# A nanobody on the helix-and-loop face of a bacterial cytoplasmic protein

The surface this nanobody covers belongs to a bacterial cytoplasmic protein. It combines loops and stretches of helix, with aromatic and aliphatic side chains lying among charged ones. All structures and binding effects described here are computational predictions, not laboratory measurements.

Target sequence: MQPVIPDKNEFISLTTMKMPFGKYKGLRLVDLPEPYLVWFSRKGFPEGKLGRLLRTVYEIKLNGLEYLFKQK

Starting nanobody: QVQLVESGGGLVQAGGSLRLSCAASGFTVRKYIMYWYRQAPGKEREWVAAILGRSAITEYADSVKGRFTISRDNAKNTVYLQMNSLKPEDTAVYYCYVILDDDYWGQGTQVTVSA

Backbone model:
């Protein structure tokens, strides 16, 4: 199992949780722009659920795996 | 056990200042994004300010930018909100908030700004 592929509960959170603050407040985490996620990777992802989910979205986008979020 | 306790609210005249404190226990504030939210009567809870984990970068809602400053004291495990140039529109219950594995809210502190 590759570390960038989320489990079922994490996948649900990635597609339902919305950014709680800042310029992109209210956007689903999977819809955050890649440059914004790159910025987090350079500054350090925060601890906790939000930071883990942001890192996962970043890694999925980095590896070209966004098709995982286009499920029916 | 995670606990957030806000203090420092009160009644102040428009143009005045207040400093809110959020004493945290059960986790280290330096590691997480810490937030201030507020809720005015009849309105939804809205984000006010955030301080980003280890980087300590700060972000603000447009309505408070330039007037409010979020900060923290890592040794005291405490987050602050310095509120200057207060307006009646800033009247609300102010909440400290953090996302660990679950969401945690403080009990809130009332800020009332009179004309």
């Amino acid at each position: 199992m590759q570390p960038v592929i989320p489990d079922k509960n994490e996948f649900i959170s990635l597609t339902t949780m919305k950014m709680p603050f800042g310029k992109y407040k209210g956007l689903r985490l999977v819809d955050l722009p890649e440059p914004y996620l790159v910025w987090f990777s350079r500054k350090g992802f925060p601890e906790g659920k939000l930071g883990r989910l942001l890192r996962t979205v970043y890694e999925i986008k980095l590896n070209g795996l966004e098709y995982l979020f286009k499920q029916k | 056990q995670v606990q957030l306790v806000e203090s420092g609210g009160g009644l102040v005249q428009a143009g005045g200042s207040l400093r809110l404190s959020c004493a945290a226990s059960g986790f280290t504030v330096r590691k997480y994004i810490m937030y201030w939210y507020r809720q005015a009567p009849g309105k939804e809870r809205e984000w006010v300010a955030a301080i980003l984990g280890r980087s300590a970068i700060t972000e603000y809602a447009d309505s408070v930018k330039g007037r409010f400053t979020i900060s923290r004291d890592n040794a005291k495990n405490t987050v602050y909100l310095q509120m200057n140039s207060l307006k009646p529109e800033d009247t609300a219950v102010y909440y400290c908030y953090v996302i660990l594995d679950d969401d945690y809210w403080g009990q809130g502190t009332q800020v009332t700004v009179s004309a």

Residues are numbered sequentially along each chain, without an antibody numbering scheme. Every substitution is in the binder, and each design is built on and compared with the running best, initially the starting nanobody.

At the outset, the binder's Ile33, Tyr35, Trp47, Ala50, Leu52 and Glu59 gather around the target's Phe21. The binder's Arg54 and Asp101 form salt bridges with the target's Glu47 and Arg52, respectively.

## CDR1 and the adjoining surface

What happens when Tyr35→Val is combined with Tyr97→Leu?

Tyr35, in CDR1, rests against the target's Pro20 and Phe21, while Tyr97, in CDR3, has no lasting contact. The design outperforms the start in silico by a large margin and becomes the running best. Val35 keeps only Phe21, and Leu97 also stays clear of the target. The binder's Ile33, Ser55 and Ile57 gain the target's Leu50, Lys43 and Phe40, respectively, while its Leu52 leaves Trp39 and its Glu59 leaves Phe21. Removing bulk may let the surfaces settle together, though neither substitution can be credited alone.

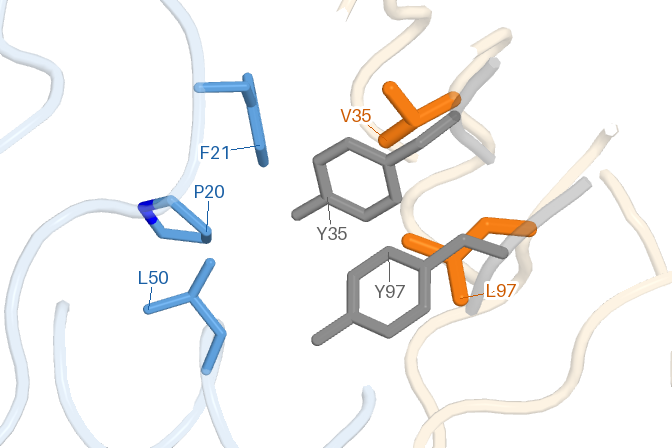
Tyr35→Val and Tyr97→Leu, with old side chains in gray, new ones in orange and the target's Pro20, Phe21 and Leu50 in blue. The close-ups each come from a single predicted structure, whose polar contacts are dashed; the text follows the consensus of the predictions, so the two can differ.

How does CDR1 respond to Tyr32→Asp with Ile33→Val?

Tyr32 lies against the target's Glu47 and Gly48, and Ile33 against its Phe21, Pro46 and Leu50. In silico, this design greatly underperforms the running best and is dropped. No reliable binding arrangement emerges. Aspartate would put a negative charge near Glu47 while valine trims a hydrophobic contact, and either could contribute.

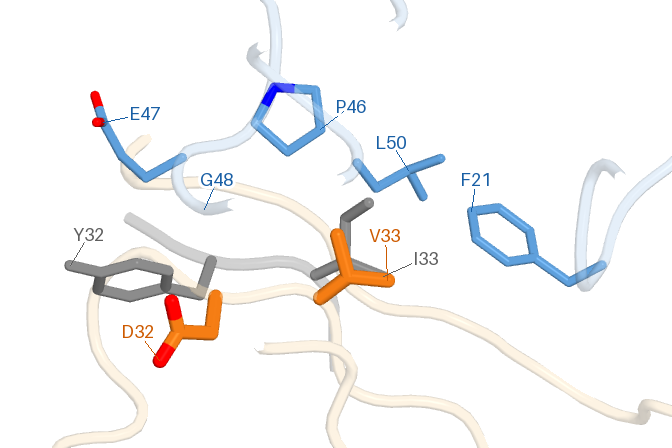
Tyr32→Asp and Ile33→Val, with the target's Phe21, Pro46, Glu47, Gly48 and Leu50.

What comes of pairing Tyr32→Pro with Gly53→Glu?

Tyr32 covers the target's Glu47 and Gly48, and Gly53, in CDR2, only grazes its Pro46. The pair underperforms severely in silico and is discarded. The binder's placement becomes uncertain. Proline removes the aromatic ring and restricts the backbone, while glutamate adds size and charge close to the target, so there is more than one plausible cause.

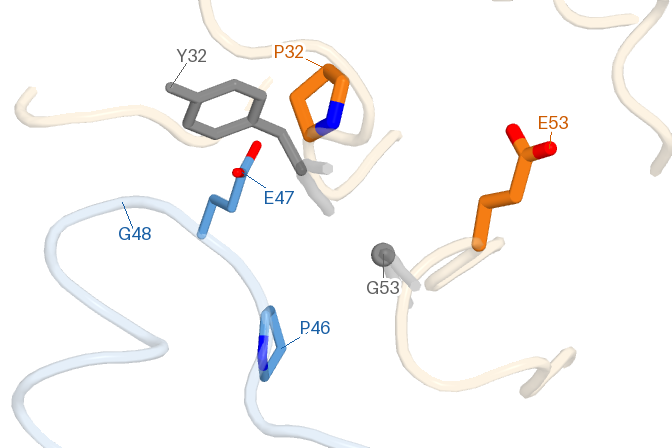
Tyr32→Pro and Gly53→Glu, with the target's Pro46, Glu47 and Gly48.

What does Lys31→Tyr do?

Lys31, in CDR1, leans on the target's Glu47, and their backbones share a hydrogen bond. The design is about level with the running best in silico, so lysine stays. Tyr31 preserves both interactions. A backbone hydrogen bond needs no particular side chain, which may explain why the positive charge is dispensable.

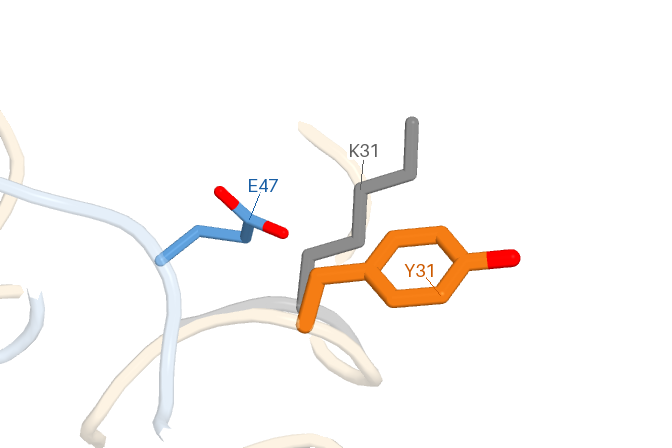
Lys31→Tyr beside the target's Glu47.

## CDR2 and CDR3

How does the binder fare with Ile57→Val and Asp101→Ser?

Ile57, in CDR2, packs against the target's Trp39, Phe40 and Lys43, and Asp101, in CDR3, pairs with its Arg52. The design underperforms heavily in silico and is set aside. It cannot be placed on the target with confidence. Valine has less reach and serine cannot form a salt bridge, so separate parts of the interface may weaken together.

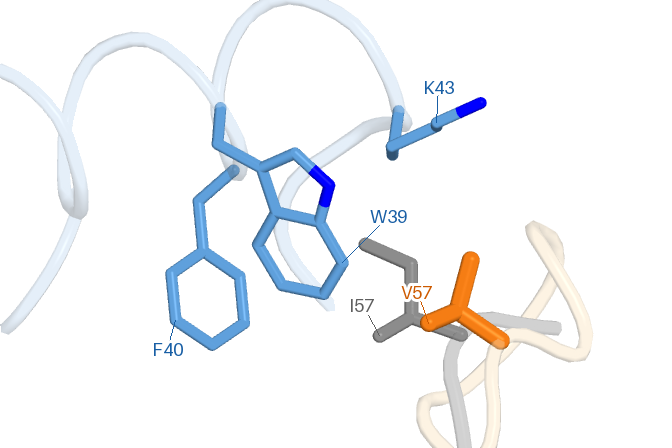
Ile57→Val, with the target's Trp39, Phe40 and Lys43.

What follows from Ala50→Tyr?

The methyl group of Ala50, in CDR2, touches the target's Phe21. This substitution underperforms by a wide margin in silico, and alanine is retained. Tyr50 still meets Phe21, but the binder's Leu52 trades that ring for Pro46. Its Ile57 loses the target's Phe40, and its Glu59 loses a hydrogen bond to the target's Tyr36. The large ring probably crowds its neighbours out of position.

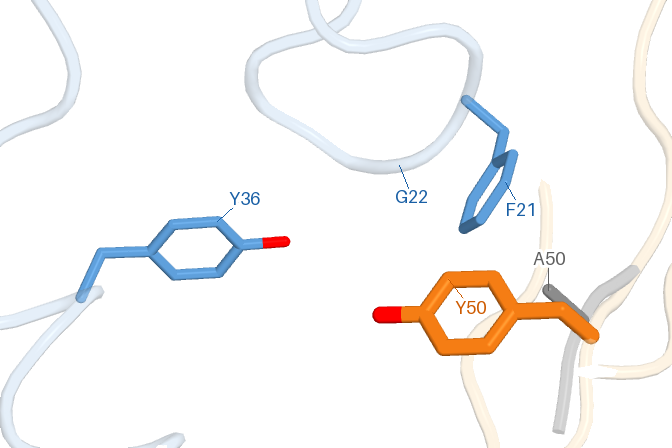
Ala50→Tyr, with the target's Phe21, Gly22 and Tyr36.

What is the effect of Gly53→Asp together with Leu100→Phe?

Gly53 brushes the target's Pro46, while Leu100, in CDR3, hydrogen-bonds backbone to backbone with its Lys49. The combination greatly underperforms in silico and goes no further. No dependable complex is predicted. Aspartate may fit poorly against the target's loop, near acidic Glu47, although the added phenylalanine could also be responsible.

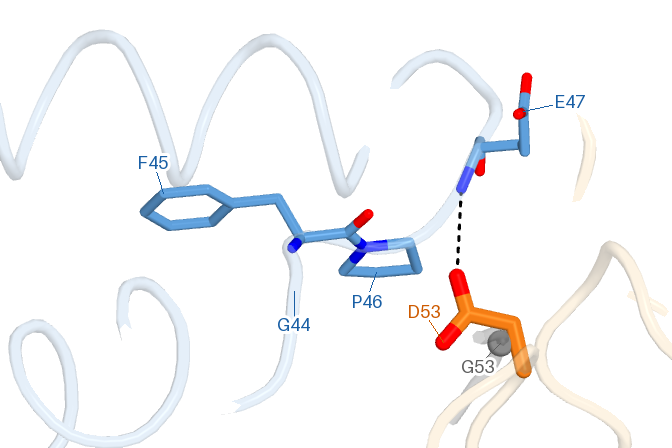
Gly53→Asp, with the target's Gly44, Phe45, Pro46 and Glu47.

## Along the target's Pro46 to Arg52

What does Ile33→Val do on its own?

Ile33 spans the target's Phe21, Pro46 and Leu50. The design plainly underperforms in silico, so isoleucine remains. Val33 keeps Phe21 and Pro46 but misses Leu50, and the binder's Ile57 and Glu59 lose the target's Phe40 and Gly22. Isoleucine's extra carbon seems to bridge this hydrophobic patch. The setback is milder than when Tyr32→Asp came with it, suggesting that the aspartate added a cost.

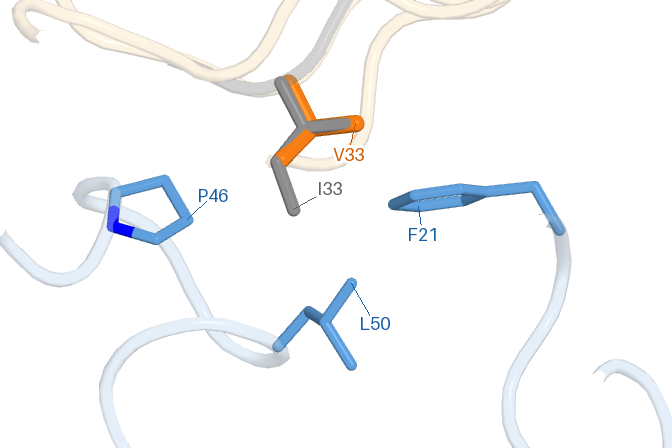
Ile33→Val, with the target's Phe21, Pro46 and Leu50.

Where do Tyr32→Thr and Ile99→Gly lead?

Tyr32 sits on the target's Glu47 and Gly48, and Ile99, in CDR3, on its Leu50. In silico the design underperforms drastically, leaving the running best unchanged. Its position on the target is unresolved. Both substitutions remove packing surface, and glycine may also loosen CDR3, but their effects cannot be separated.

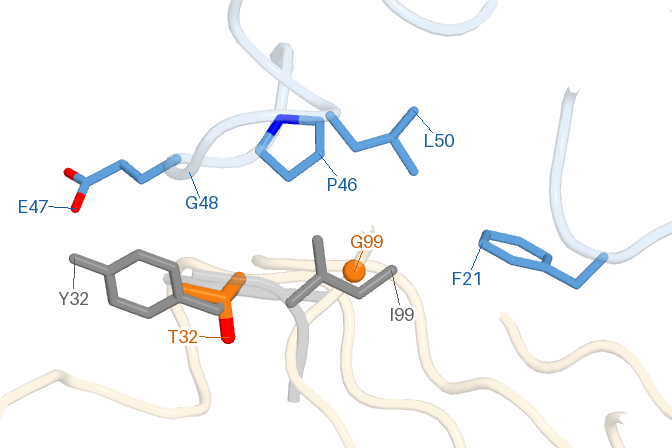
Tyr32→Thr and Ile99→Gly, with the target's Phe21, Pro46, Glu47, Gly48 and Leu50.

What happens in CDR3 with Leu100→Gly and Asp101→Glu?

Leu100 bonds through its backbone to the target's Lys49, and Asp101 forms the salt bridge to its Arg52. This design clearly underperforms in silico and is not kept. Both interactions survive, while the binder's Ile99 gains the target's Phe21 and its Ile57 loses Phe40. These contacts do not readily explain the result; a floppier backbone or the longer acid might be at fault.

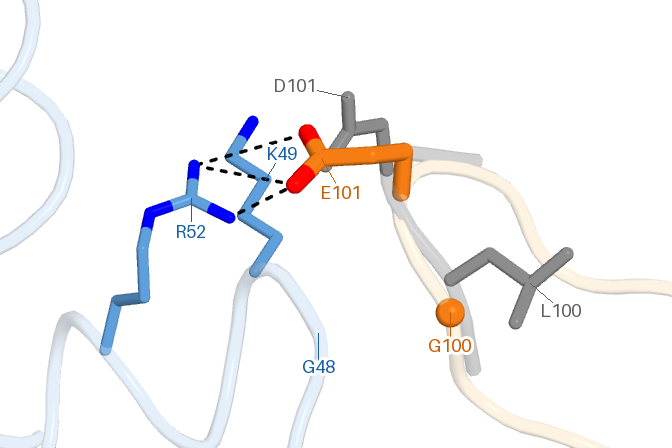
Leu100→Gly and Asp101→Glu, with the target's Gly48, Lys49 and Arg52.

How do Arg54→Lys and Ile99→Trp work together?

Arg54, in CDR2, makes a salt bridge with the target's Glu47, and Ile99 contacts its Leu50. The pair underperforms in silico by a clear margin and is left behind. Lys54 loses the bridge and merely skims the target's Gly44, whereas Trp99 spreads over its Met17, Pro20 and Leu50. The binder's Ile57 and Glu59 also lose Phe40 and Gly22. The missing bridge may outweigh the added packing, or tryptophan may itself displace the binder.

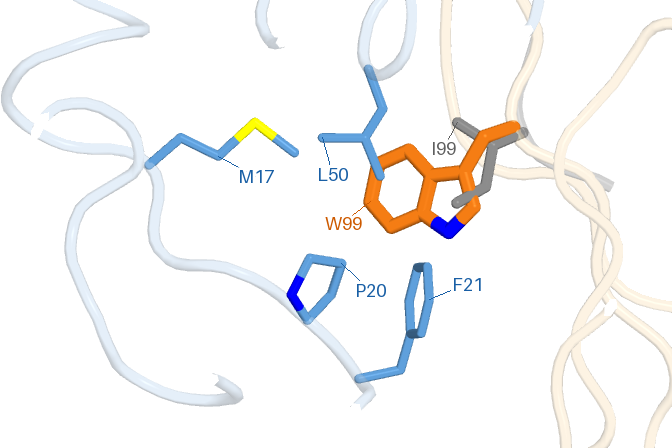
Ile99→Trp, with the target's Met17, Pro20, Phe21 and Leu50.

## Around the target's Phe21 and Phe40

What does Leu52→Phe change?

The binder's Leu52, in CDR2, lies against the target's Phe21 and Phe40. The design clearly outperforms the running best in silico and takes its place. Phe52 holds both contacts and adds the target's Met19, while the binder's Glu59 and Ile99 pick up Lys23 and Phe21, respectively. A broad, flat ring probably fills this space among aromatic and methionine side chains more completely than leucine.

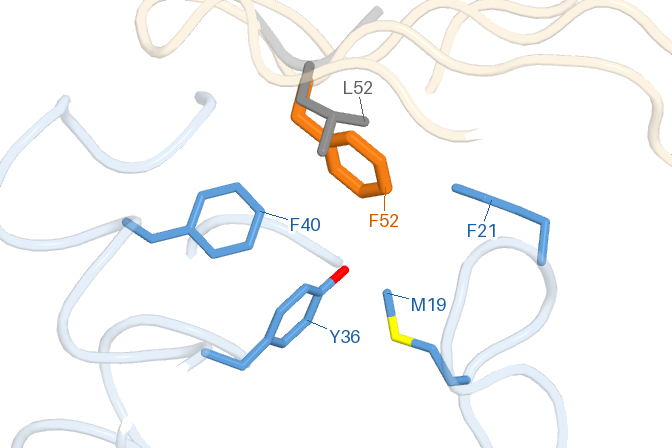
Leu52→Phe, with the target's Met19, Phe21, Tyr36 and Phe40.

What is the result of Ile99→Asp?

Ile99 now touches the target's Phe21 and Leu50. In silico the design roughly matches the running best, and isoleucine is kept. Asp99 gives up Phe21 but still touches Leu50 and hydrogen-bonds to the backbone of the target's Lys49 and Leu50. The binder's Trp47 also gains the target's Lys25. The new polar bonds plausibly offset the lost hydrophobic contact.

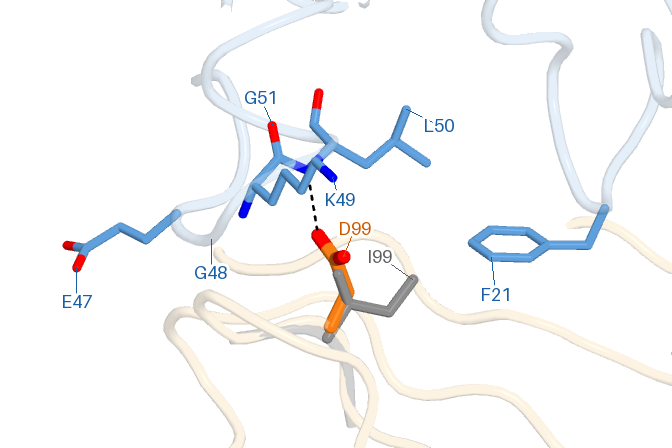
Ile99→Asp, with the target's Phe21, Glu47, Gly48, Lys49, Leu50 and Gly51.

How does Ser55→Asn turn out?

Ser55, in CDR2, nestles against the target's Lys43. The substitution greatly underperforms in silico, so serine stays. Asn55 hardly reaches Lys43, the binder's Ile57 loses Phe40, and its Glu59 loses both packing and a hydrogen bond with the target's Lys23. Framework residues Tyr37 and Trp47 gain a hydrogen bond to the target's Pro20 backbone and contact with its Lys25, respectively. The larger amide may tilt CDR2 away from its seat.

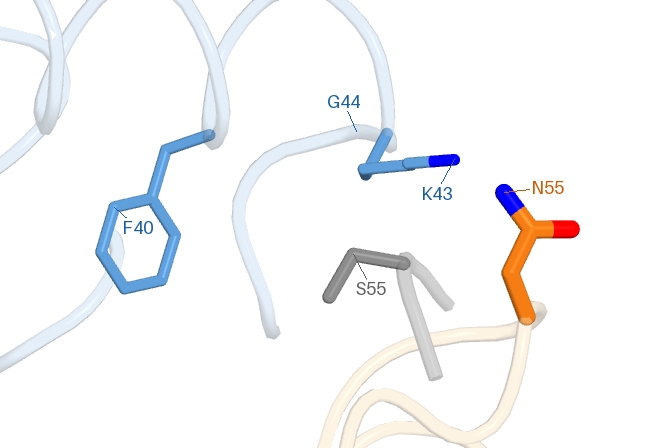
Ser55→Asn, with the target's Phe40, Lys43 and Gly44.

What about Ile57→Met?

Ile57 rests on the target's Trp39 and Phe40. The design is on a par with the running best in silico and is not adopted. Met57 retains both and extends to the target's Tyr36, while the binder's Ser55 gains Trp39. Either hydrophobic side chain appears to cover these rings adequately, and extra reach brings no evident benefit.

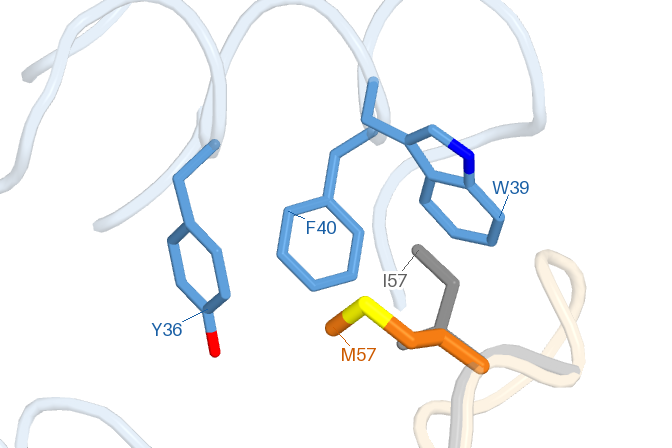
Ile57→Met, with the target's Tyr36, Trp39 and Phe40.

What happens when Ala50→Tyr is joined by Glu59→Tyr?

Ala50 touches the target's Phe21. Glu59, also in CDR2, packs against the target's Gly22, Lys23 and Tyr36, hydrogen-bonding to Tyr36 and the Lys23 backbone. This design underperforms severely in silico and is dropped. No convincing binding mode is found. Tyr50 was already costly alone, so the result says little about Tyr59, although replacing glutamate would probably disturb those hydrogen bonds.

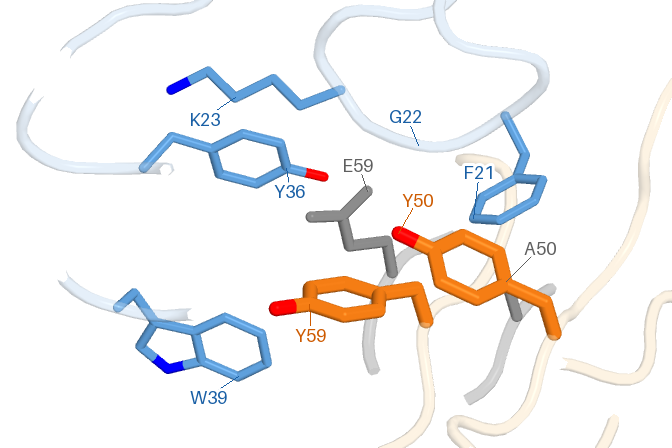
Ala50→Tyr and Glu59→Tyr, with the target's Phe21, Gly22, Lys23, Tyr36 and Trp39.

## CDR1 and CDR2 near the target's Phe40 to Glu47

How does Lys31→Ser compare?

Lys31 packs against the target's Glu47 and bonds to its backbone. The design ties approximately with the running best in silico, and lysine again stays. Ser31 maintains both interactions, and the binder's Arg54 gains the target's Gly44. Since lysine, tyrosine and serine behave alike, this position probably contributes mainly through its backbone.

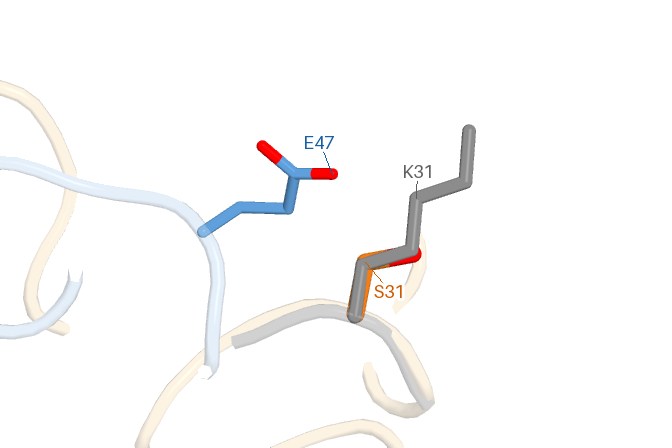
Lys31→Ser beside the target's Glu47.

What does Phe52→Asn do?

Phe52 sits among the target's Met19, Phe21 and Phe40. In silico the design underperforms by a large margin, and phenylalanine is retained. The binder no longer has a well-defined placement. A small polar amide is probably a poor partner for this greasy site, consistent with phenylalanine ranking above leucine and asparagine falling far behind.

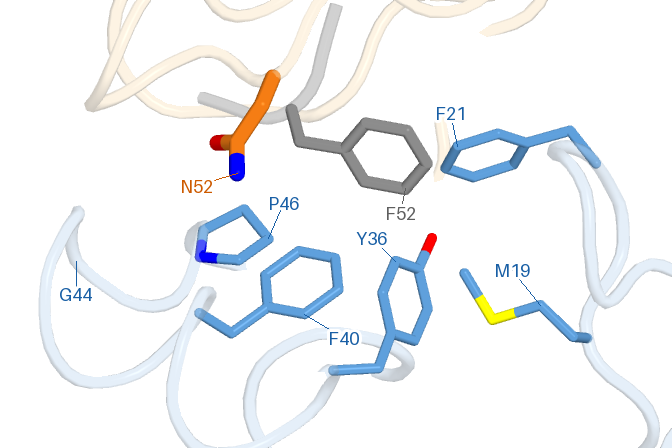
Phe52→Asn, with the target's Met19, Phe21, Tyr36, Phe40, Gly44 and Pro46.

What comes of Gly53→Ile with Ser55→Trp?

Gly53 lightly touches the target's Pro46, and Ser55 lies against its Lys43. The pair heavily underperforms in silico and is discarded. There is no trustworthy prediction of the complex. Both substitutions add bulk where CDR2 approaches the target closely, so crowding is a likely cause, though neither is tested alone.

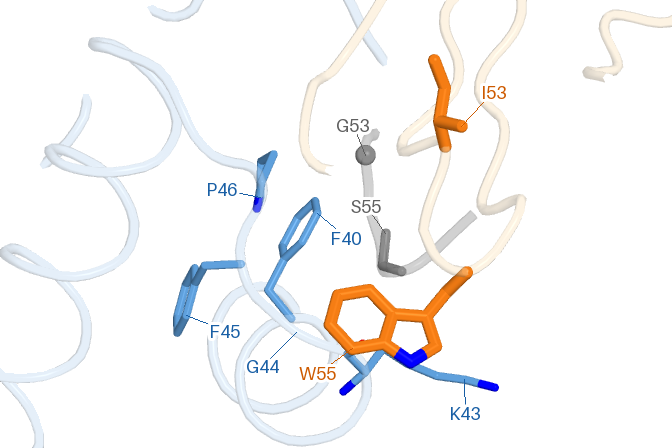
Gly53→Ile and Ser55→Trp laid onto the running best's pose, with the target's Phe40, Lys43, Gly44, Phe45 and Pro46.

## The interface as a whole

The best design overall carries Tyr35→Val, Tyr97→Leu and Leu52→Phe. It far outperforms the starting nanobody in silico, and its interface is predicted with confidence.

Final nanobody: QVQLVESGGGLVQAGGSLRLSCAASGFTVRKYIMVWYRQAPGKEREWVAAIFGRSAITEYADSVKGRFTISRDNAKNTVYLQMNSLKPEDTAVYYCLVILDDDYWGQGTQVTVSA

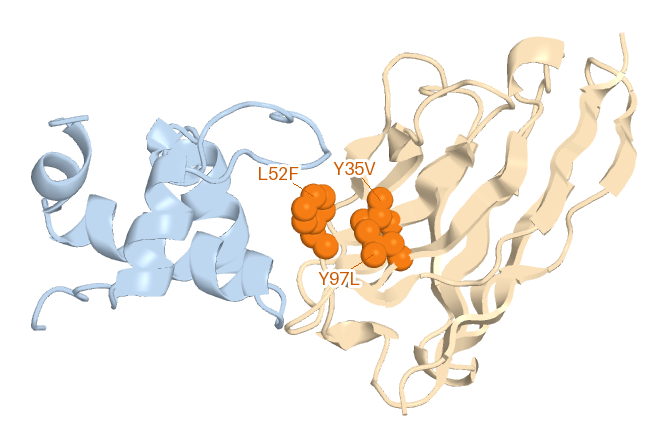
The final complex, with the target in pale blue, the binder in pale orange and side chains that differ from the start as orange spheres.

The predictions favor a closely fitted hydrophobic centre around the target's Phe21. On the binder, that means an aromatic ring at position 52 that also meets Met19 and Phe40, isoleucine at 33 to reach Leu50, and a small residue at 50. Val35 and Leu97 are favored as a pair. Isoleucine or methionine at 57 covers the target's Trp39 and Phe40.

Around this centre, the best model has salt bridges from the binder's Arg54 and Asp101 to the target's Glu47 and Arg52, hydrogen bonds from Glu59 to the target's Lys23 and Tyr36, and backbone bonds from positions 31 and 100. Position 31 accepts varied side chains, and 99 accepts either isoleucine's packing or aspartate's hydrogen bonds.

The predictions argue against tyrosine at 50, a polar amide at 52, shortening Ile33 and enlarging Ser55. They also favor keeping Tyr32 and Gly53, with the caution that every unfavorable replacement at those positions came alongside another substitution.